# Reading a helical binder against a HigB-family toxin, one mutant at a time

An aspartate sits on a strand of this target among mostly oily neighbors, a lone negative charge that asks a binder for a positive partner. The target is a bacterial HigB-family toxin from a type II toxin-antitoxin system, and the binder is a small helical protein of 63 residues. Structures and binding outcomes alike are computer estimates based on predicted interfaces; nothing here has been measured.

Target sequence: MILIGLANLTGFWAGHPRARKPLEAWKSLVEKNAFKHFAHSKQTFGAVDYVPPGTVFDVGGNKYRVVAVMDFHTQISVVKEVMTHDEYDSWSKRRKR

Starting binder sequence: SRDERLVMRAFRRLWRKYGLRAAEVGLRLLRRAIRQGKSARIIRMYERIIAVIIIKKQEEENQ

Predicted structure:
């Protein structure tokens, strides 16, 4: 898929250097695959949830969360947020309110 | 905010004109802006516009 919003990845690992390698691996896997739908992406990543309007990935052995908006028709994916697991828990509680 | 209003105005123009093709048009505009050396703020605005288009497509699919 075509991945845009990469500044959210680079901005995150500038403050979290240990996240760089797992996030680069995630980026590569998204870019080299043409996922046809959410279920197809789940077969490849395993640890992924659909939380409309986004797709939420567990990266680096549950250490990090990537929130992306994915369009399988156009093959465009936008990185919206990158967080630690703890930041995501806090962020998701605020959204549910 | 002013930027949020600009993003939504651009989204509405692209969606009205191109509908389901608006995300592809948005991507072409983003790539052109990158080639032209536009600022990081402008690049981020195009990325946000594309994200709003994709969200709109999902809403249309889900009814």
């Amino acid at each position: 898929m075509i991945l845009i919003g990469l500044a959210n990845l680079t901005g995150f690992w500038a403050g979290h250097p240990r996240a760089r390698k797992p996030l680069e691996a995630w980026k590569s896997l998204v870019e080299k695959n043409a996922f046809k739908h959410f279920a197809h992406s789940k077969q490849t990543f395993g640890a992924v949830d659909y939380v409309p309007p986004g797709t939420v990935f567990d990266v680096g052995g549950n250490k990090y969360r990537v929130v992306a908006v994915m369009d399988f028709h156009t093959q465009i994916s936008v990185v919206k947020e990158v967080m630690t697991h703890d930041e995501y828990d806090s962020w998701s509680k605020r959204r549910k309110r | 905010s002013r930027d949020e209003r600009l993003v939504m105005r651009a989204f509405r123009r692209l969606w009205r004109k191109y509908g389901l093709r608006a995300a592809e048009v948005g991507l072409r505009l983003l790539r052109r802006a990158i080639r032209q050396g536009k600022s990081a703020r402008i690049i981020r605005m195009y990325e946000r516009i594309i994200a709003v288009i994709i969200i709109k497509k999902q809403e249309e699919e889900n009814q």

The aspartate is the target's D71. Around it lie the target's I2, I4, V69, I76 and V78, with K80 further along, and loops that include G5, P53, H73 and T74. In the starting model, the binder's helices 2 and 3 make the contacts. From helix 3, K57 forms a salt bridge with D71, I54 and I50 cover oily strand residues, and E47 hydrogen-bonds to the backbone of G5. From helix 2, L27 and L30 reach the isoleucines and E24 lies against T74. This design is the first template; each mutant below is compared with the template of its moment.

## E47N, I50L, I54L

What happens when three helix 3 positions change at once? In the template, E47 touches I4 and hydrogen-bonds to G5's backbone, I50 covers I4, and I54 covers V69, D71 and I76.

Prediction: the mutant is predicted to bind far worse, and the template stays. The model finds no pose it trusts, so the new contacts cannot be read. Losing the acid's charge at 47 may contribute, but the three replacements are not separated.

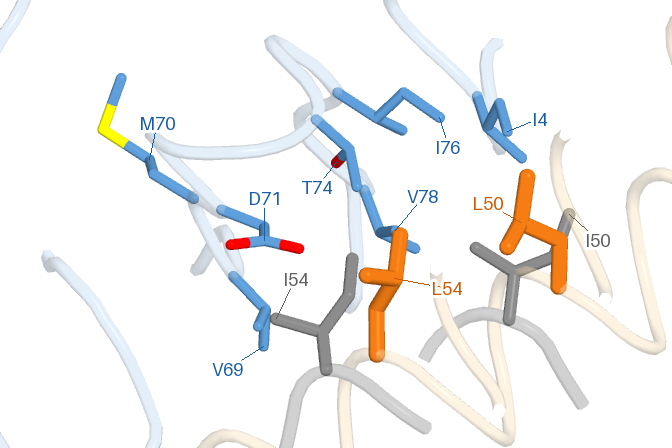
Close-up of I50L and I54L near the target's I4, V69, D71 and I76, with old side chains gray, new ones orange and target residues blue. Here and below, any dashes link polar atoms that lie close in one sampled model; the discussion ignores those that don't recur across predictions.

## E24D, E47H, A51I

Can the binder take a shorter acid at 24, a histidine at 47 and a larger side chain at 51? E24 rests on T74, E47 holds G5 and touches I4, and A51 sits against V78.

Prediction: this one ranks far lower, so the template is unchanged. Again no reliable placement emerges. Isoleucine is much bulkier than alanine, and crowding at 51 is one possible reason among the three changes.

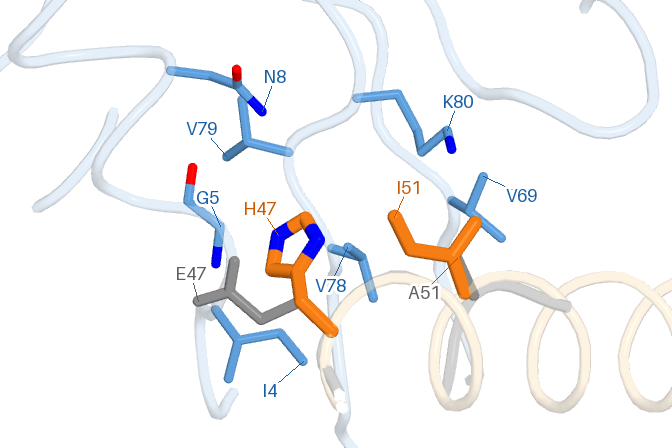
Close-up of E47H and A51I, laid onto the earlier design's pose, near the target's I4, G5, V78 and K80.

## L27N, A51E

Is a charge pair with the target's K80 worth having if L27 turns polar? The template's L27 covers I2 and I76, while A51 lies against V78.

Prediction: the mutant ranks worse, and the template is kept. E51 does form a salt bridge with K80 and still touches V78, but N27 now meets only I4. A polar asparagine probably suits this oily patch less well than leucine.

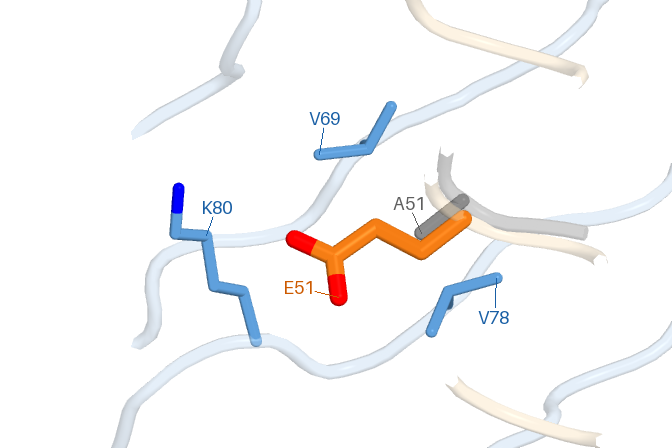
Close-up of A51E near the target's V69, V78 and K80.

## E24A, L30A

How much do two longer helix 2 side chains matter? Here both are cut to alanine: E24, which rests on T74, and L30, which covers I4.

Prediction: binding is expected to be worse, and neither replacement is carried forward. A24 only grazes T74 and A30 has no lasting contact. On helix 3, E47 loses its bond to G5 and Q58 its bond to P53's backbone, though I55 reaches K80. Less side chain to cover the target is a plausible cause.

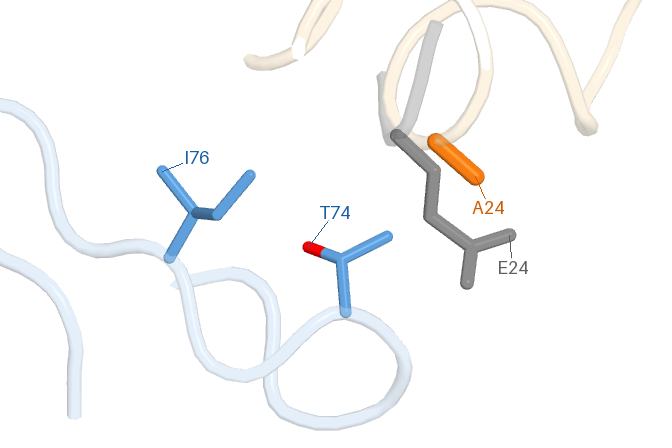
Close-up of E24A near the target's T74 and I76.

## E47K, I50Q

Does helix 3 accept a reversed charge at 47 and a polar side chain at 50? E47 bonds to G5's backbone and touches I4; I50 also covers I4.

Prediction: the mutant ranks far worse, and the template holds. The modelled interface is too uncertain to describe. Glutamine is a poor match for oily I4, which may add to the damage, but lysine arrives with it.

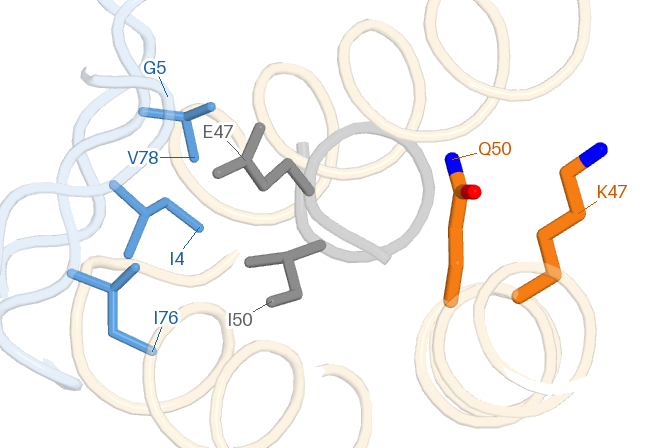
Close-up of E47K and I50Q, laid onto the earlier design's pose, near the target's I4, G5, I76 and V78.

## A23Q, E24K, L30V

What if helix 2 gains two longer polar side chains and a trimmed L30? A23 lightly meets D71, T74 and I76, E24 rests on T74, and L30 covers I4.

Prediction: it ranks level with the template, which therefore stays. The binder shifts, and none of the three new side chains keeps a steady contact. L27 leaves I2 and I76, and K57 leaves D71, while the binder's R2 pairs with the target's E31 and its R9 reaches I2. With the whole pose moved, the tie says little about any single replacement.

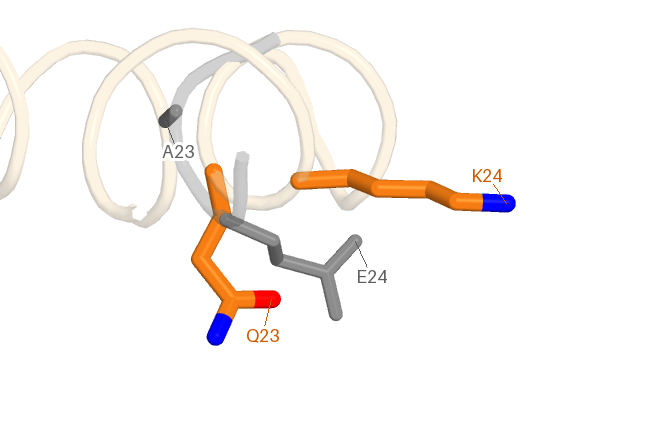
Close-up of A23Q and E24K, with the old binder laid onto the new pose and no target residue near enough to be drawn.

## I54L, I55E

Can one oily side chain be reshaped while its neighbor becomes acidic? I54 covers V69, D71 and I76; I55 touches P53 and V69.

Prediction: the mutant is predicted to bind about as well as the template, and it is not adopted. L54 keeps all three contacts. E55 gives up V69 but forms a salt bridge with K80, and Q58 and N62 now bond to Y50. The new charge pair may offset the lost oily contact.

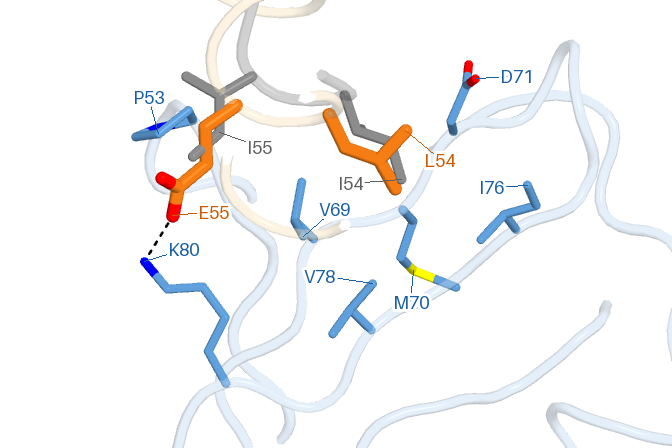
Close-up of I54L and I55E near the target's P53, V69, D71, I76 and K80.

## L30Q, I55V, Q58R

Does an arginine near D71 help when two oily positions also change? L30 covers I4, I55 touches P53 and V69, and Q58 meets P53 and its backbone.

Prediction: worse than the template, which remains in place. R58 reaches V69 and D71 and bonds to M70's backbone, yet Q30 has no steady contact, V55 keeps only V69, and E47 loses G5. Swapping oily leucine for polar glutamine beside I4 may be part of the cost.

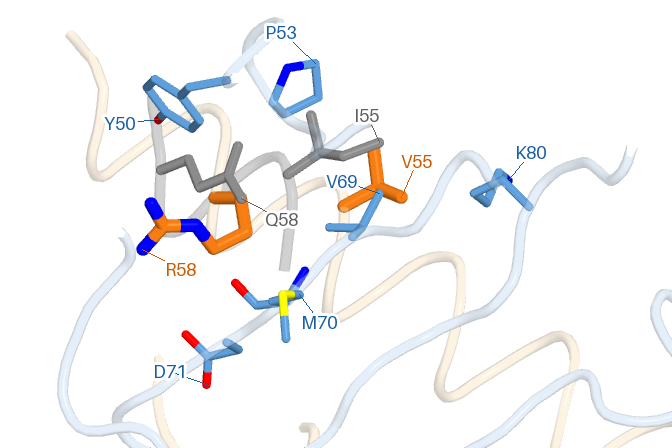
Close-up of I55V and Q58R near the target's Y50, P53, V69, M70 and D71.

## E24K, E47K, I54W

Will two added lysines and a large aromatic ring fit? E24 rests on T74, E47 holds G5 and touches I4, and I54 covers V69, D71 and I76.

Prediction: the mutant ranks far lower, leaving the template as it is. There is no dependable pose to read. Tryptophan is much larger than isoleucine and may not fit at 54, though the lysines could be just as responsible.

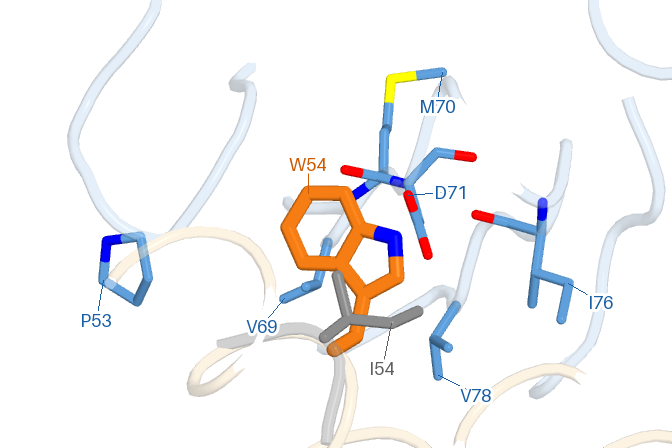
Close-up of I54W, laid onto the earlier design's pose, near the target's V69, D71, I76 and V78.

## E47S, I50M, K57E

What follows when the lysine facing D71 becomes an acid? K57 forms the salt bridge with D71; E47 bonds to G5 and touches I4, and I50 covers I4.

Prediction: binding is expected to be far worse, and the template is retained. The model commits to no clear interface. Glutamate would place like charge near D71, a likely handicap, but positions 47 and 50 change too.

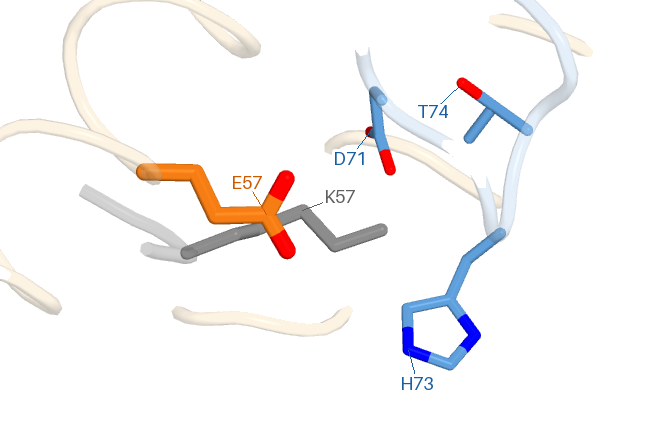
Close-up of K57E near the target's D71, H73 and T74.

## A23G, E24L, L27V

Can oily contact move from one helix 2 position to another? A23 lightly meets D71, T74 and I76, E24 rests on T74, and L27 covers I2 and I76.

Prediction: there is no real difference in rank, and the template stays. L24 gains I76 and keeps T74, V27 keeps I76 but loses I2, and G23 just reaches I76. The oily contact gained at 24 may balance that lost at 27.

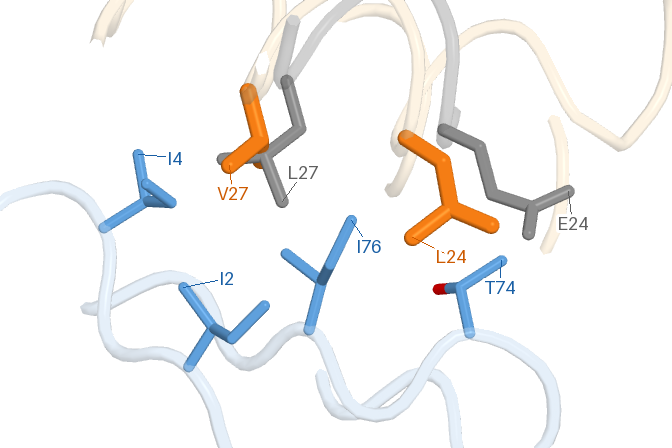
Close-up of E24L and L27V near the target's I2, I4, T74 and I76.

## L30N, A51N, K57L

Do these three sites tolerate swaps between oily and polar? L30 covers I4, A51 lies against V78, and K57 pairs with D71.

Prediction: the mutant is predicted to bind far worse, so nothing is carried forward. Its contacts cannot be modelled with confidence. Leucine at 57 removes the positive partner for D71, which may matter, although the other two replacements are not ruled out.

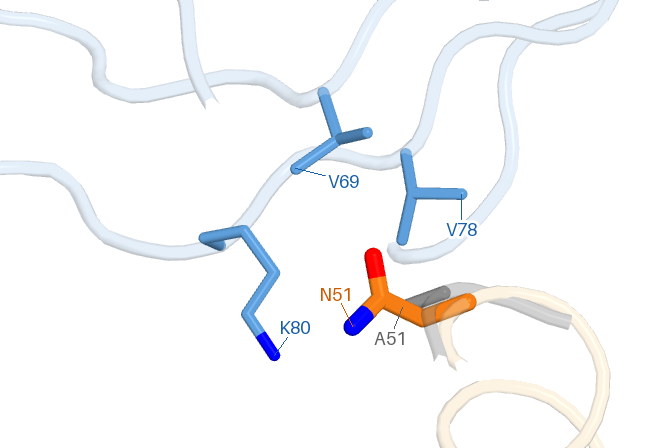
Close-up of A51N near the target's V69, V78 and K80.

## A10G, A23P

What do a glycine in helix 1 and a proline early in helix 2 do? A10 has no steady contact with the target; A23 lightly meets D71, T74 and I76.

Prediction: this mutant ranks better and becomes the new template, carrying both A10G and A23P. P23 settles against T74, and K57 now also touches and hydrogen-bonds to H73. Proline's larger nonpolar surface may help at 23, but the share owed to A10G is unknown.

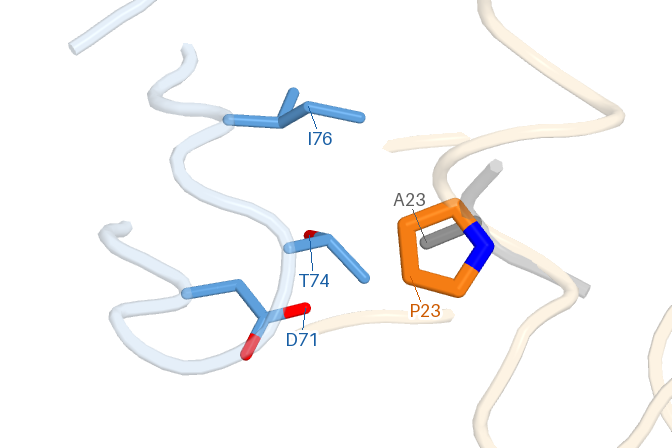
Close-up of A23P near the target's D71, T74 and I76.

## E24K, E47D, I55V

Can the acid at 47 be shortened while 24 and 55 also change? In the new template, E24 rests on T74, E47 touches G5 and bonds to its backbone, and I55 covers P53 and V69.

Prediction: it ranks far worse, and the template with A10G and A23P stays. No trustworthy pose is found. The contacts therefore cannot explain the drop, nor say which replacement causes it.

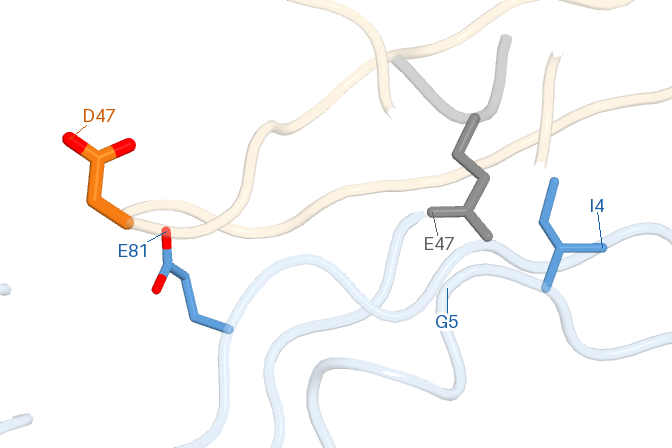
Close-up of E47D, laid onto the earlier design's pose, near the target's I4, G5 and E81.

## L27M, I55D, K57L

Could an acid aimed at K80 make up for losing the lysine at D71? L27 covers I2 and I76, I55 covers P53 and V69, and K57 pairs with D71 and bonds to H73.

Prediction: worse, so the template does not change. D55 does pair with K80, and Q58 bonds to D71, but L57 only brushes D71 and T74, M27 keeps just I76, and E47 loses G5. Giving up the positive charge beside D71 is a likely part of the cost.

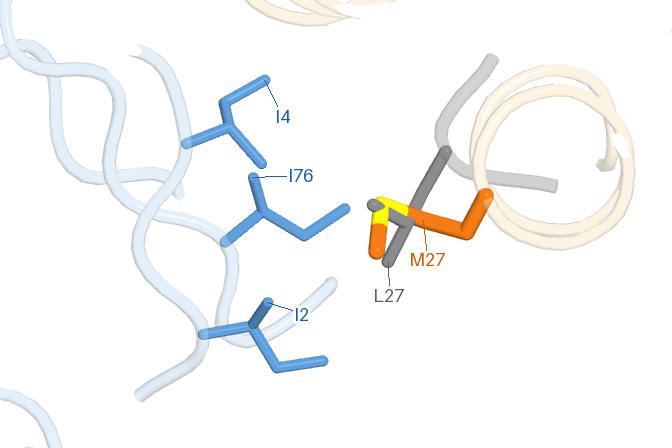
Close-up of L27M near the target's I2, I4 and I76.

## Y46L, E47D, I54V

How does helix 3 respond to a shorter acid at 47 and a slimmer side chain at 54? Y46 has no steady target contact, E47 touches and bonds to G5, and I54 covers V69, D71 and I76.

Prediction: the mutant is predicted to bind better and becomes the template, adding these three replacements to A10G and A23P. D47 keeps the bond to G5, V54 covers I76 and V78, I55 reaches K80, and Q58 reaches V69 and D71. L30 loses I4 and K57 loses its bond to H73. Retaining an acid at 47 may help, but the mixed gains and losses do not fully explain the result.

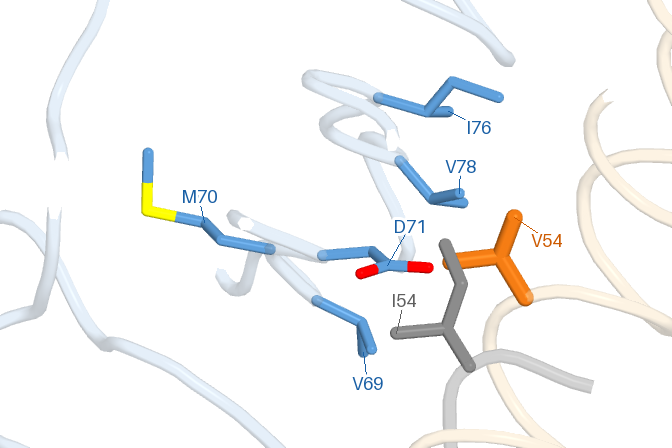
Close-up of I54V near the target's V69, D71, I76 and V78.

## D47L, I50L

Can oily contact replace the acid's bond to G5? D47 makes that bond in the current template, and I50 covers I4.

Prediction: the mutant ranks far lower, and the template remains. L47 touches I4, L50 touches I4 and I76, and E24 bonds to H73, yet the G5 bond is gone. Leucine's side chain cannot hydrogen-bond, so the extra oily contact may not repay that loss.

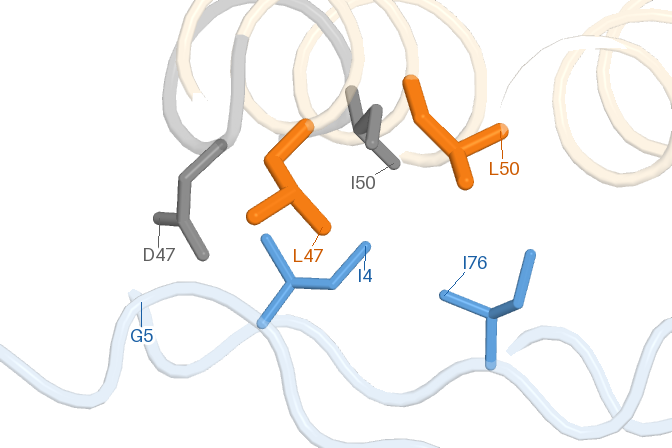
Close-up of D47L and I50L near the target's I4, G5 and I76.

## L27I, V54Y

Does a branched side chain at 27 work alongside an aromatic ring at 54? L27 covers I2 and I76; V54 covers I76 and V78.

Prediction: far worse binding is expected, and the template is kept. No reliable interface is modelled. Tyrosine is larger and more polar than valine, which may suit this oily spot poorly, though L27I is not tested apart from it.

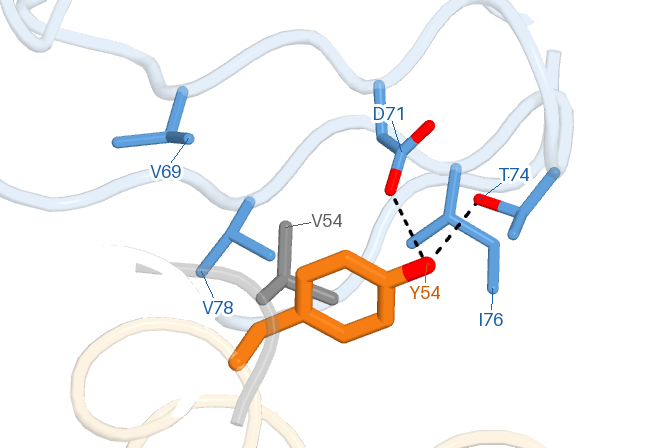
Close-up of V54Y near the target's V69, D71, I76 and V78.

## The best design

The overall best is the last template, which carries A10G, A23P, Y46L, E47D and I54V and ranks better than the starting design.

Final binder sequence: SRDERLVMRGFRRLWRKYGLRAPEVGLRLLRRAIRQGKSARIIRMLDRIIAVIVIKKQEEENQ

Its modelled interface is confident. K57 pairs with D71, D47 bonds to G5's backbone, and L27, I50, A51, V54 and I55 cover the strands. Q58 lies across V69, M70 and D71, while E59 and N62 reach the P52 and P53 loop, N62 also bonding to Y50.

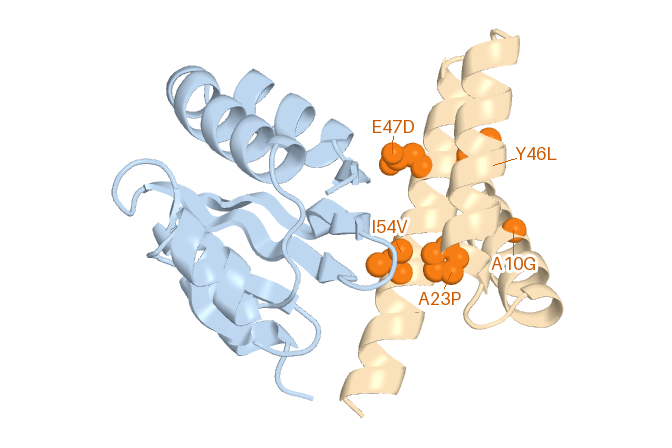
The whole final complex, with the target pale blue, the binder pale orange and the side chains that differ from the start shown as orange spheres.

## What this target wants from a binder

The predictions favor a positive side chain at 57 facing D71: both glutamate and leucine there appear only in mutants that rank worse. They also favor an acid at 47 that can bond to G5's backbone. Asparagine, histidine, lysine, serine and leucine all belong to far worse mutants, while aspartate appears in one far worse mutant and in the best design. Companion changes leave some doubt in each case.

Between those anchors, the strands want oily side chains of modest size. At 54, valine is in the best design, leucine has mixed results, and tryptophan and tyrosine are best avoided. I50 is the safe choice, though its replacements were only tried together with changes at 47. Alanine suits 51; isoleucine, asparagine and glutamate all come with losses. At 27, leucine is favored and valine may be tolerated.

The edges are less strict. Positions 24 and 30 each tolerate some replacements in certain combinations, and proline at 23 appears in the better designs. At 55, isoleucine is the safer choice; glutamate can hold even by pairing with K80, but a salt bridge there does not make up for every loss elsewhere.